# Mutating a nanobody against a bacterial DUF3768 protein

The surface that this nanobody covered on its target, a bacterial DUF3768 domain-containing protein, combined one face of a helix, stretches of strand and the adjoining loops. It offered aromatic rings to lean against, backbone groups for hydrogen bonding and charges of both signs.

Target sequence: MDAIMNDVKVQRIALLNDAFRKSGFGVVLTCGVQSVHDLQVLLKAVREFNSFDENNDPYGERDFGRINWFGDKVFWKIDYYNRSMDAWEDPLSPNCQRVLTVMLADEY

Starting nanobody: EVQLVESGGGLVQPGRSLTLSCAASGFTISDYWMGWYRQAPGKQRELVAAILKDSTKYADSVKGRFTISRDNAKNSIYLQMNSLRPEDTALYYCAASDIYSDLMYWGQGTQVTVSS

Predicted structure:
Amino acid sequence: MDAIMNDVKVQRIALLNDAFRKSGFGVVLTCGVQSVHDLQVLLKAVREFNSFDENNDPYGERDFGRINWFGDKVFWKIDYYNRSMDAWEDPLSPNCQRVLTVMLADEY
Amino acid sequence: EVQLVESGGGLVQPGRSLTLSCAASGFTISDYWMGWYRQAPGKQRELVAAILKDSTKYADSVKGRFTISRDNAKNSIYLQMNSLRPEDTALYYCAASDIYSDLMYWGQGTQVTVSS
């Protein structure tokens, strides 16, 4: 019973994370990633990212991914902040502010 | 099994054109980084052109002369080489990489020789 409710929660988190990432809003770019080849096409690839499995997304939240982009190892991740942007917030809270960060692997 | 098969190399005079082809099997090229490398005798293998999604990249020495293209229906990439020069003489390799892993696949290469 509790495992079923946990699965429902994880599925809801993943749907919110997918919607947020696909929106293209709330994206933070690190200094390194701004120098990559065709940054705008990379950002489109991040929005369209769908390569999740148990190895790279073991908890099913769809909140992290990596892309080898013309020789650069790129990571993206979603973090959950409260409205003040100073602490973690529950990803199901109506007060959660999501931030998508796109970065080089050596900036992670 | 992944395979990359290059074709279209040959002997041509300077100023002429060639088109190289690379047919891929064992995967669908749409999510793969695909590229052409070349290696001249005594030199290191160098990237000539690459394509990934809507983005292309060229070595400076070939910009304006070479064009990479993709045909998803034939699962193939091409390299149109115009205004060929003797320094373009090399063994040309097709390469592919799944952008979600570290694996790189290589073809056997096709020889391009530009000589009078």
């Amino acid at each position: 019973m509790d495992a079923i409710m946990n699965d429902v929660k994880v599925q809801r988190i993943a749907l919110l994370n997918d919607a947020f990432r696909k929106s293209g809003f709330g994206v933070v770019l690190t200094c390194g990633v701004q120098s990559v080849h065709d940054l705008q096409v990379l950002l489109k690839a991040v929005r369209e990212f769908n390569s999740f499995d148990e190895n790279n997304d073991p908890y099913g939240e769809r909140d992290f991914g990596r892309i080898n982009w013309f020789g650069d190892k790129v990571f993206w991740k979603i973090d959950y902040y409260n409205r003040s942007m100073d602490a973690w917030e529950d990803p199901l809270s109506p007060n959660c502010q999501r931030v998508l960060t796109v970065m080089l692997a050596d900036e992670y | 099994e992944v395979q990359l098969v290059e074709s279209g190399g040959g002997l041509v005079q300077p100023g002429r054109s060639l088109t190289l082809s690379c047919a891929a099997s064992g995967f669908t090229i749409s999510d793969y980084w695909m590229g052409w490398y070349r290696q001249a005798p005594g030199k290191q293998r160098e990237l000539v052109a690459a394509i990934l999604k809507d983005s292309t990249k060229y070595a400076d020495s070939v910009k304006g002369r070479f064009t990479i293209s993709r045909d998803n229906a034939k699962n193939s990439i091409y390299l149109q080489m115009n205004s060929l020069r003797p320094e373009d003489t090399a063994l040309y390799y097709c390469a592919a990489s799944d952008i979600y892993s570290d694996l790189m696949y290589w073809g056997q290469g096709t020889q391009v020789t530009v000589s009078s």

All structures and outcomes here came from computed models, not from measurement. Residues are numbered sequentially along each chain, without an antibody numbering scheme.

At the start, the binder's CDR1 and CDR2 loops gathered around target F70, and CDR2 also reached the target stretch from H37 to A45. CDR3 lay along target I67 and N68. Each variant was made from the best design so far, called the baseline, and compared with it. Mutated positions always belong to the binder.

## 1. K to V at position 57 and S to Q at position 101

For this pair of mutations, the predicted binding verdict was strongly unfavorable. Binder K57 had rested against target H37 and F70, while binder S101 had made a backbone hydrogen bond to target N68. The variant could not be placed reliably on the target, and neither mutation could be blamed individually. Both were discarded.

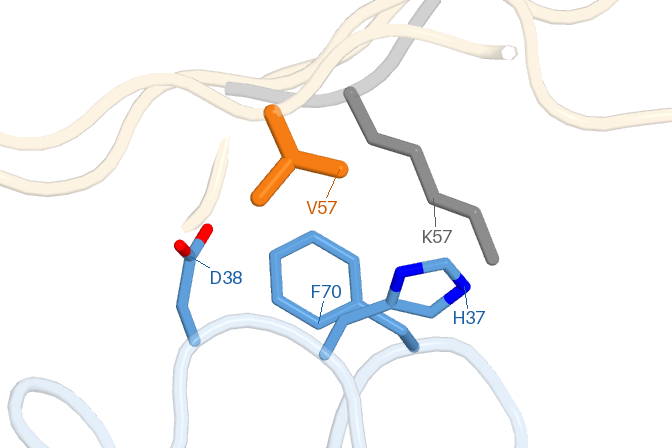
K to V at position 57 near target H37, D38 and F70, with the old side chain in gray, the new one in orange and target residues in blue. These views use one predicted model apiece and draw its polar contacts as dashes; the text goes by what most predictions agree on, which may be fewer bonds.

## 2. I to L at position 99 and Y to F at position 100

When these CDR3 mutations entered the baseline, predicted binding declined sharply. Binder I99 had touched target I67 and shared a backbone hydrogen bond with target N68, and binder Y100 had lain against target F49 and S51. Although both substitutions were chemically conservative, no dependable bound arrangement emerged, and the baseline stood.

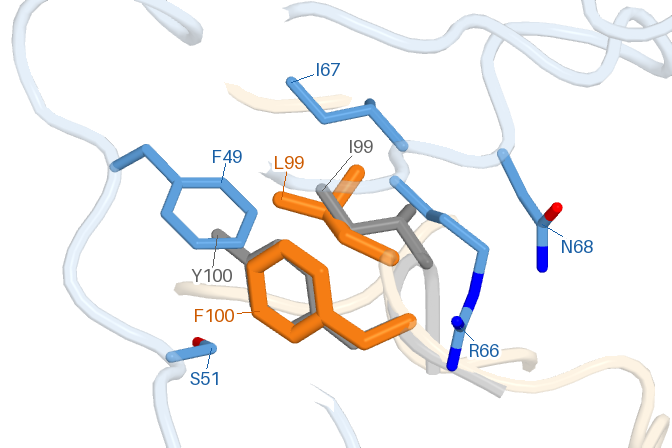
I to L at position 99 and Y to F at position 100, with target F49, S51, I67 and N68.

## 3. Y to F at position 100

Y to F was tried alone, and modelled binding dropped steeply. Phenylalanine kept the ring that had met target F49 and S51, removing only the hydroxyl. This suggested that the hydroxyl mattered, although no hydrogen bond had been assigned to it and the new contacts were uncertain. Tyrosine stayed.

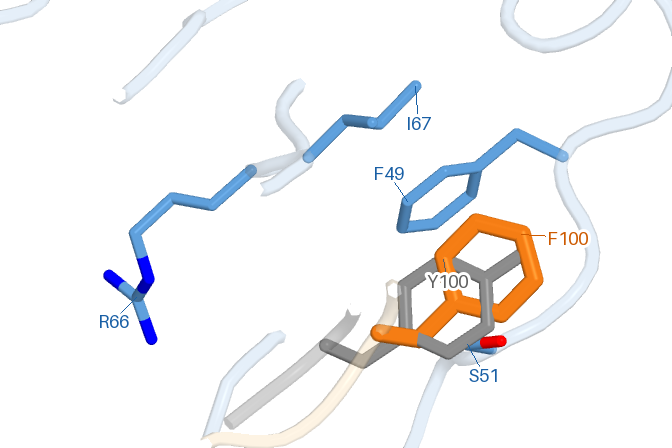
Y to F at position 100, with target F49, S51, R66 and I67.

## 4. K to L at position 53

For leucine at this CDR2 position, the computed binding verdict was unfavorable. Binder K53 had leaned on A45 in the target helix. Leucine would ordinarily suit such a nonpolar neighbor, so that contact did not explain the loss, and the variant's placement was unsure. The baseline was unchanged.

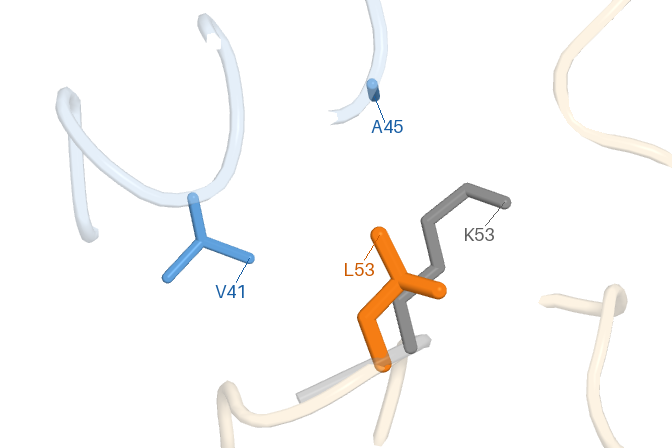
K to L at position 53, with target V41 and A45.

## 5. Y to Q at position 100

With glutamine introduced at position 100, predicted binding declined greatly. Glutamine offered a polar tip but no ring to set against target F49 and S51, and its contacts could not be established. Taken with the phenylalanine result, this suggested that the site favored ring and hydroxyl together. Y100 was retained.

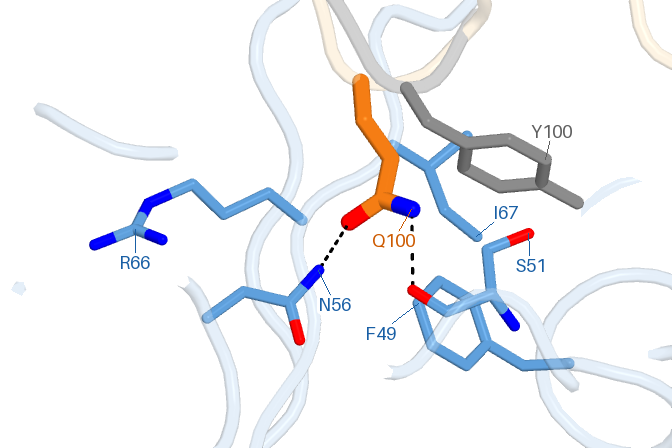
Y to Q at position 100, with target F49, S51, N56, R66 and I67.

## 6. K to N at position 53

Asparagine was tried at position 53, and modelled binding fell far below the baseline. This short, polar side chain may have been a poor substitute for the lysine's hydrocarbon stem beside target A45, though there was no trustworthy structure to confirm it. The mutation was dropped.

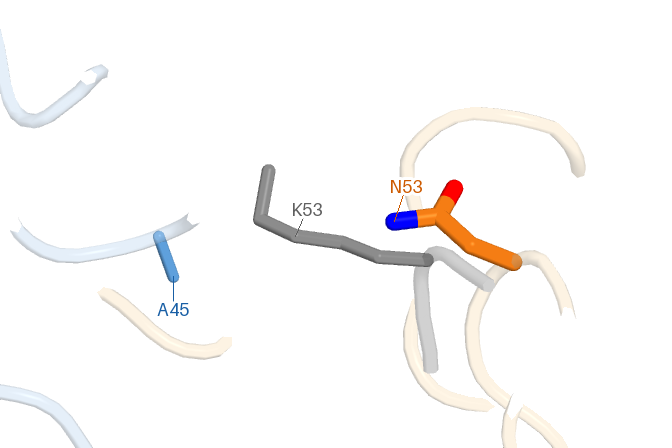
K to N at position 53, with target A45.

## 7. S to N at position 55

The predicted binding verdict on asparagine at position 55 was heavily unfavorable. Binder S55 had hydrogen-bonded to target H37 and D38 while nestling against D38, V41 and F70. The new geometry was unresolved, but a larger side chain plausibly fitted such close surroundings less well. Serine was kept.

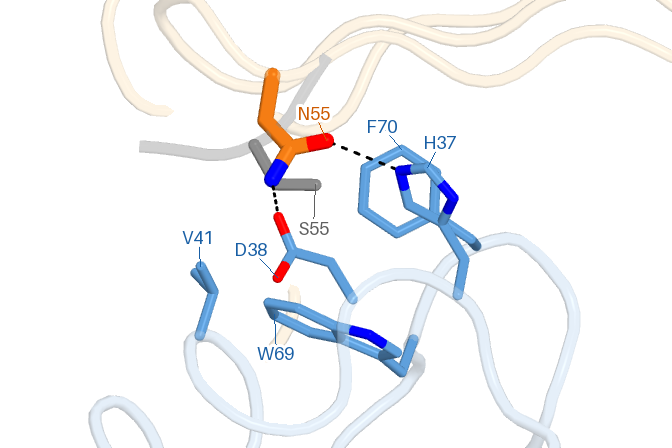
S to N at position 55, with target H37, D38, V41, W69 and F70.

## 8. K to T at position 57

When threonine replaced K57, computed binding declined severely. The lysine had stretched along target H37 and F70, whereas the variant had no well-defined binding position. Threonine, like the valine in variant 1, is short and branches near the backbone, so it may have lacked the reach for those rings. Lysine remained.

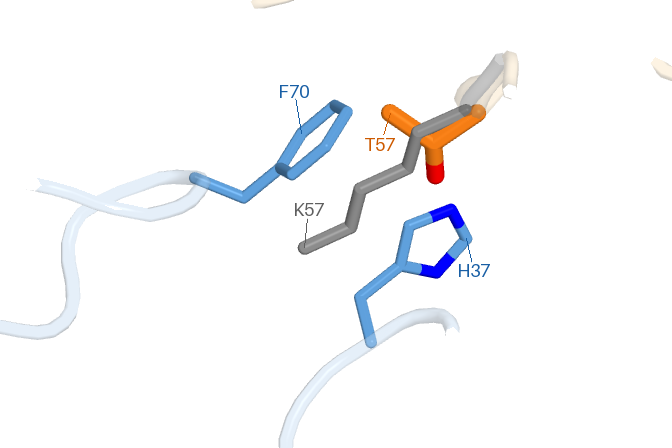
K to T at position 57, with the variant overlaid on the baseline's pose beside target H37 and F70.

## 9. T to L at position 56

Leucine was tried at position 56, and predicted binding dropped by a wide margin. Binder T56 had contributed a backbone hydrogen bond to target H37, which leucine could in principle also make. With the variant's placement in doubt, the contacts left the loss unexplained. The baseline stood.

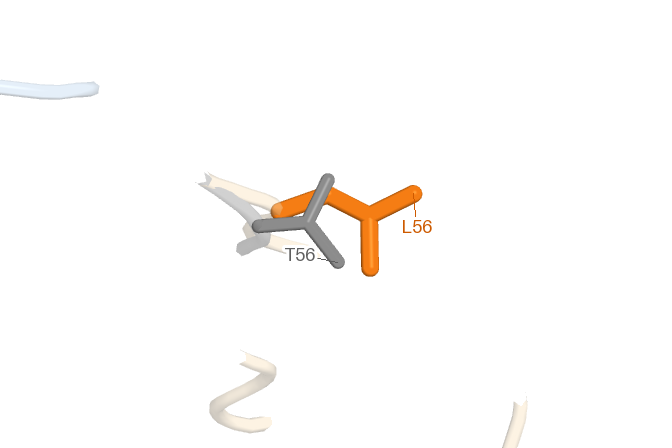
T to L at position 56, with no target residue near enough to be drawn.

## 10. I to M at position 99

For methionine at position 99, the predicted binding verdict was favorable. Like isoleucine, it touched target I67 and kept the backbone-to-backbone hydrogen bond with target N68. Elsewhere, binder S55 gained a contact with target W69. The flexible, unbranched methionine may have let the binder settle more comfortably as a whole. This variant became the baseline.

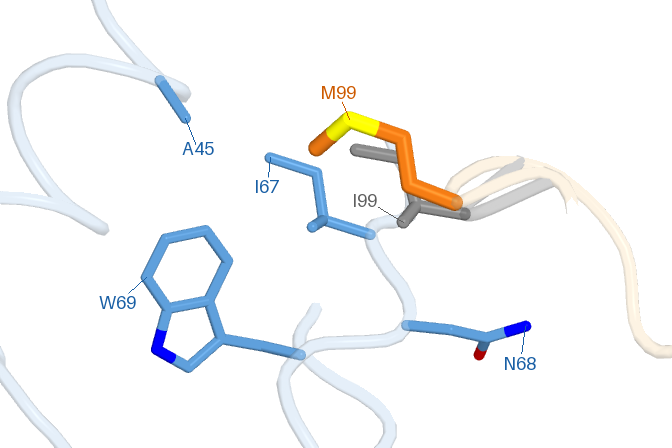
I to M at position 99, with target A45, I67, N68 and W69.

## 11. K to N at position 57 and D to A at position 102

When this pair entered the new baseline, modelled binding declined steeply. Binder D102 had formed a hydrogen bond with target N68 and a salt bridge with target K73, and alanine's methyl group could supply neither. Asparagine also shortened the side chain that had met target H37 and F70. The complex was too uncertain to interpret, and either mutation might have been responsible. Neither was kept.

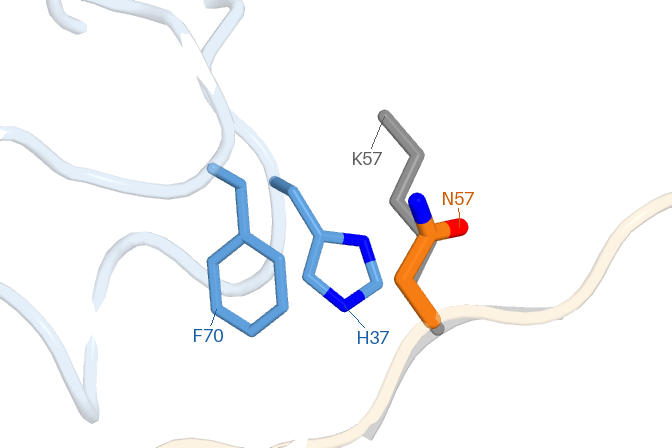
K to N at position 57, with the variant overlaid on the baseline's pose beside target H37 and F70.

## 12. D to Y at positions 54 and 102

Tyrosine was tried at both positions, and computed binding dropped sharply. Binder D54 and D102 had formed salt bridges with target K44 and K73, respectively. Y54 still touched target K44, and Y102 touched target N68 and K73, but the charge pairing and the hydrogen bond to N68 were gone. Aromatic bulk apparently could not replace those polar interactions, though the cost at each position was unknown. Both aspartates stayed.

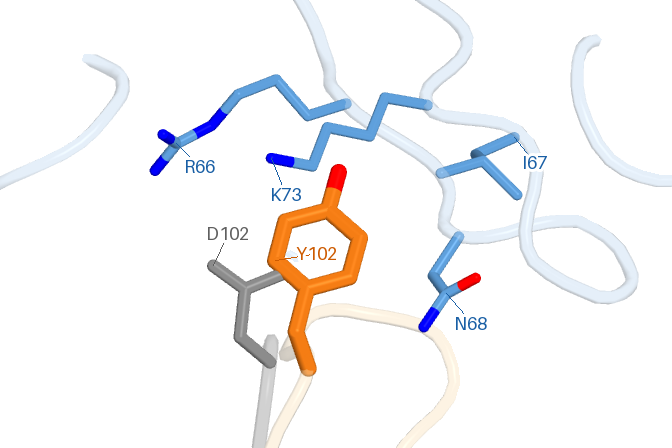
D to Y at position 102, with target R66, I67, N68 and K73.

## 13. L to Q at position 52

The modelled binding verdict on glutamine at position 52 was favorable. It preserved leucine's contacts with target W69 and F70 and added hydrogen bonds to the target backbone at N68 and F70. Its carbon stem could lie against the rings while its amide met polar backbone groups, a gain that seemed to outweigh the loss of binder D102's hydrogen bond to target N68. Q52 joined M99 in the baseline.

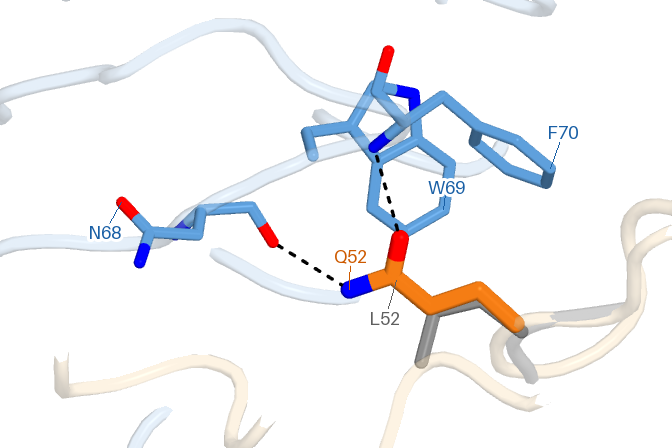
L to Q at position 52, with target N68, W69 and F70.

## 14. W to E at position 33 and K to L at position 53

When these mutations were introduced together, predicted binding improved. Binder E33 touched target F70, as tryptophan had. Binder K53 by now lay against target W69 instead of A45, and L53 kept that contact.

Leucine had been unfavorable in variant 4, so its new aromatic neighbor may have suited it better. Alternatively, E33 may have supplied the gain, since neither mutation was tested alone on this baseline. Both were carried forward.

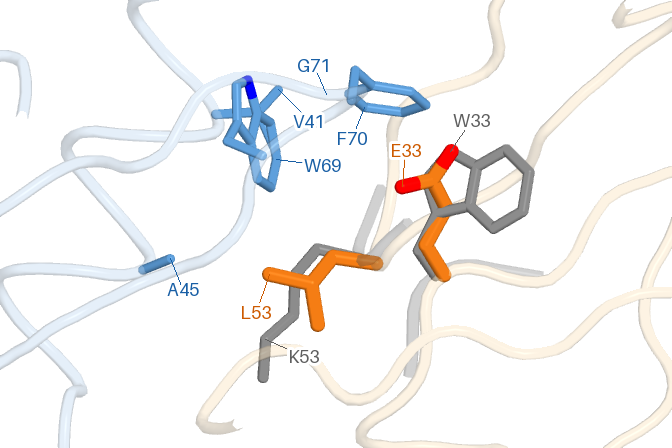
W to E at position 33 and K to L at position 53, with target V41, A45, W69, F70 and G71.

## 15. M to I at position 99

A return to isoleucine was tried, and modelled binding dropped. Both residues made the backbone hydrogen bond with target N68, and isoleucine even restored a contact with target I67 that M99 had since lost. However, binder Q52 lost its hydrogen bond to the backbone of target F70. As in variant 10, position 99 seemed to act through the seating of CDR2. Methionine was retained.

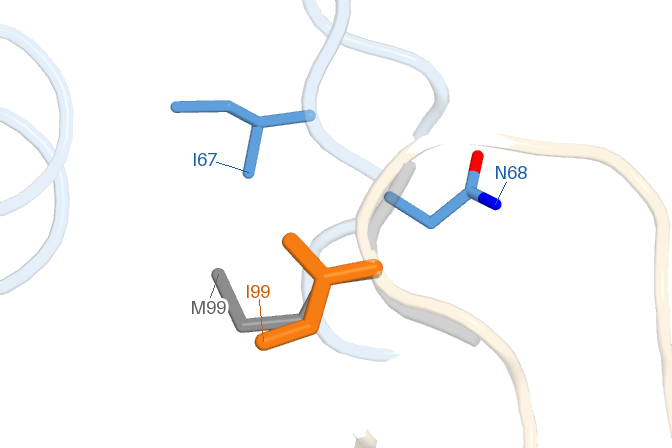
M to I at position 99, with target I67 and N68.

## 16. S to D at position 55

For aspartate at position 55, the predicted binding verdict was unfavorable. The serine's hydrogen bonds to target H37 and D38 disappeared, as did its contact with target W69. The new negative charge sat close to target D38, where repulsion was likely, and binder Q52 lost its bond to the backbone of target F70. The baseline kept serine.

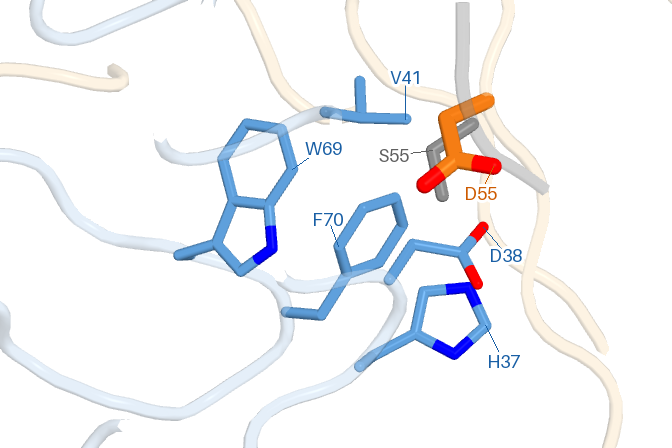
S to D at position 55, with target H37, D38, V41, W69 and F70.

## What this target wanted from a binder

The best design was variant 14, whose predicted binding was far better than the starting nanobody's and whose interface was modelled with confidence. It carried W to E at position 33, L to Q at position 52, K to L at position 53 and I to M at position 99.

Final nanobody: EVQLVESGGGLVQPGRSLTLSCAASGFTISDYEMGWYRQAPGKQRELVAAIQLDSTKYADSVKGRFTISRDNAKNSIYLQMNSLRPEDTALYYCAASDMYSDLMYWGQGTQVTVSS

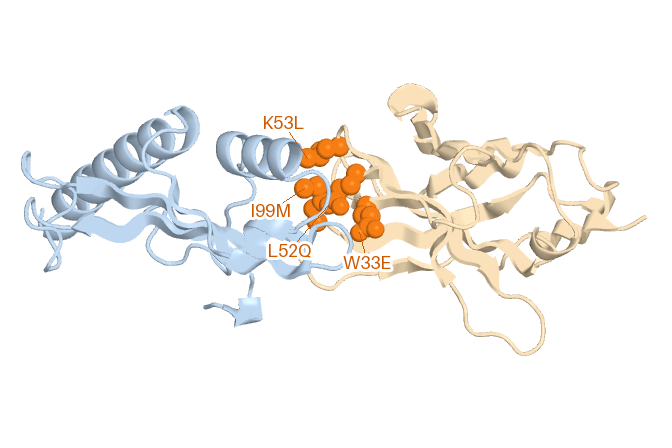
The whole final complex, with the target in pale blue, the binder in pale orange and the side chains that differ from the start as orange spheres.

The predictions favored a binder that surrounded target W69 and F70 while satisfying the polar groups nearby. In CDR2, that meant glutamine at 52 to reach the target backbone, a small serine at 55 to bond with target H37 and D38, threonine at 56 and a long lysine at 57. Binder E33 and L53 also lined the aromatic patch, but their benefit was shown only as a pair.

In CDR3, the predictions favored backbone hydrogen bonding with target N68, a flexible methionine at 99 and tyrosine at 100, which ended up against target F49, S51 and I67. Acidic residues at binder positions 54 and 102 paired with target K44 and K73, although neither was mutated alone.

The changes to avoid, according to the models, were added bulk or negative charge at 55, leucine at 56, short side chains at 57, asparagine at 53, loss of either ring or hydroxyl at 100, and trading both salt bridges for aromatic contacts.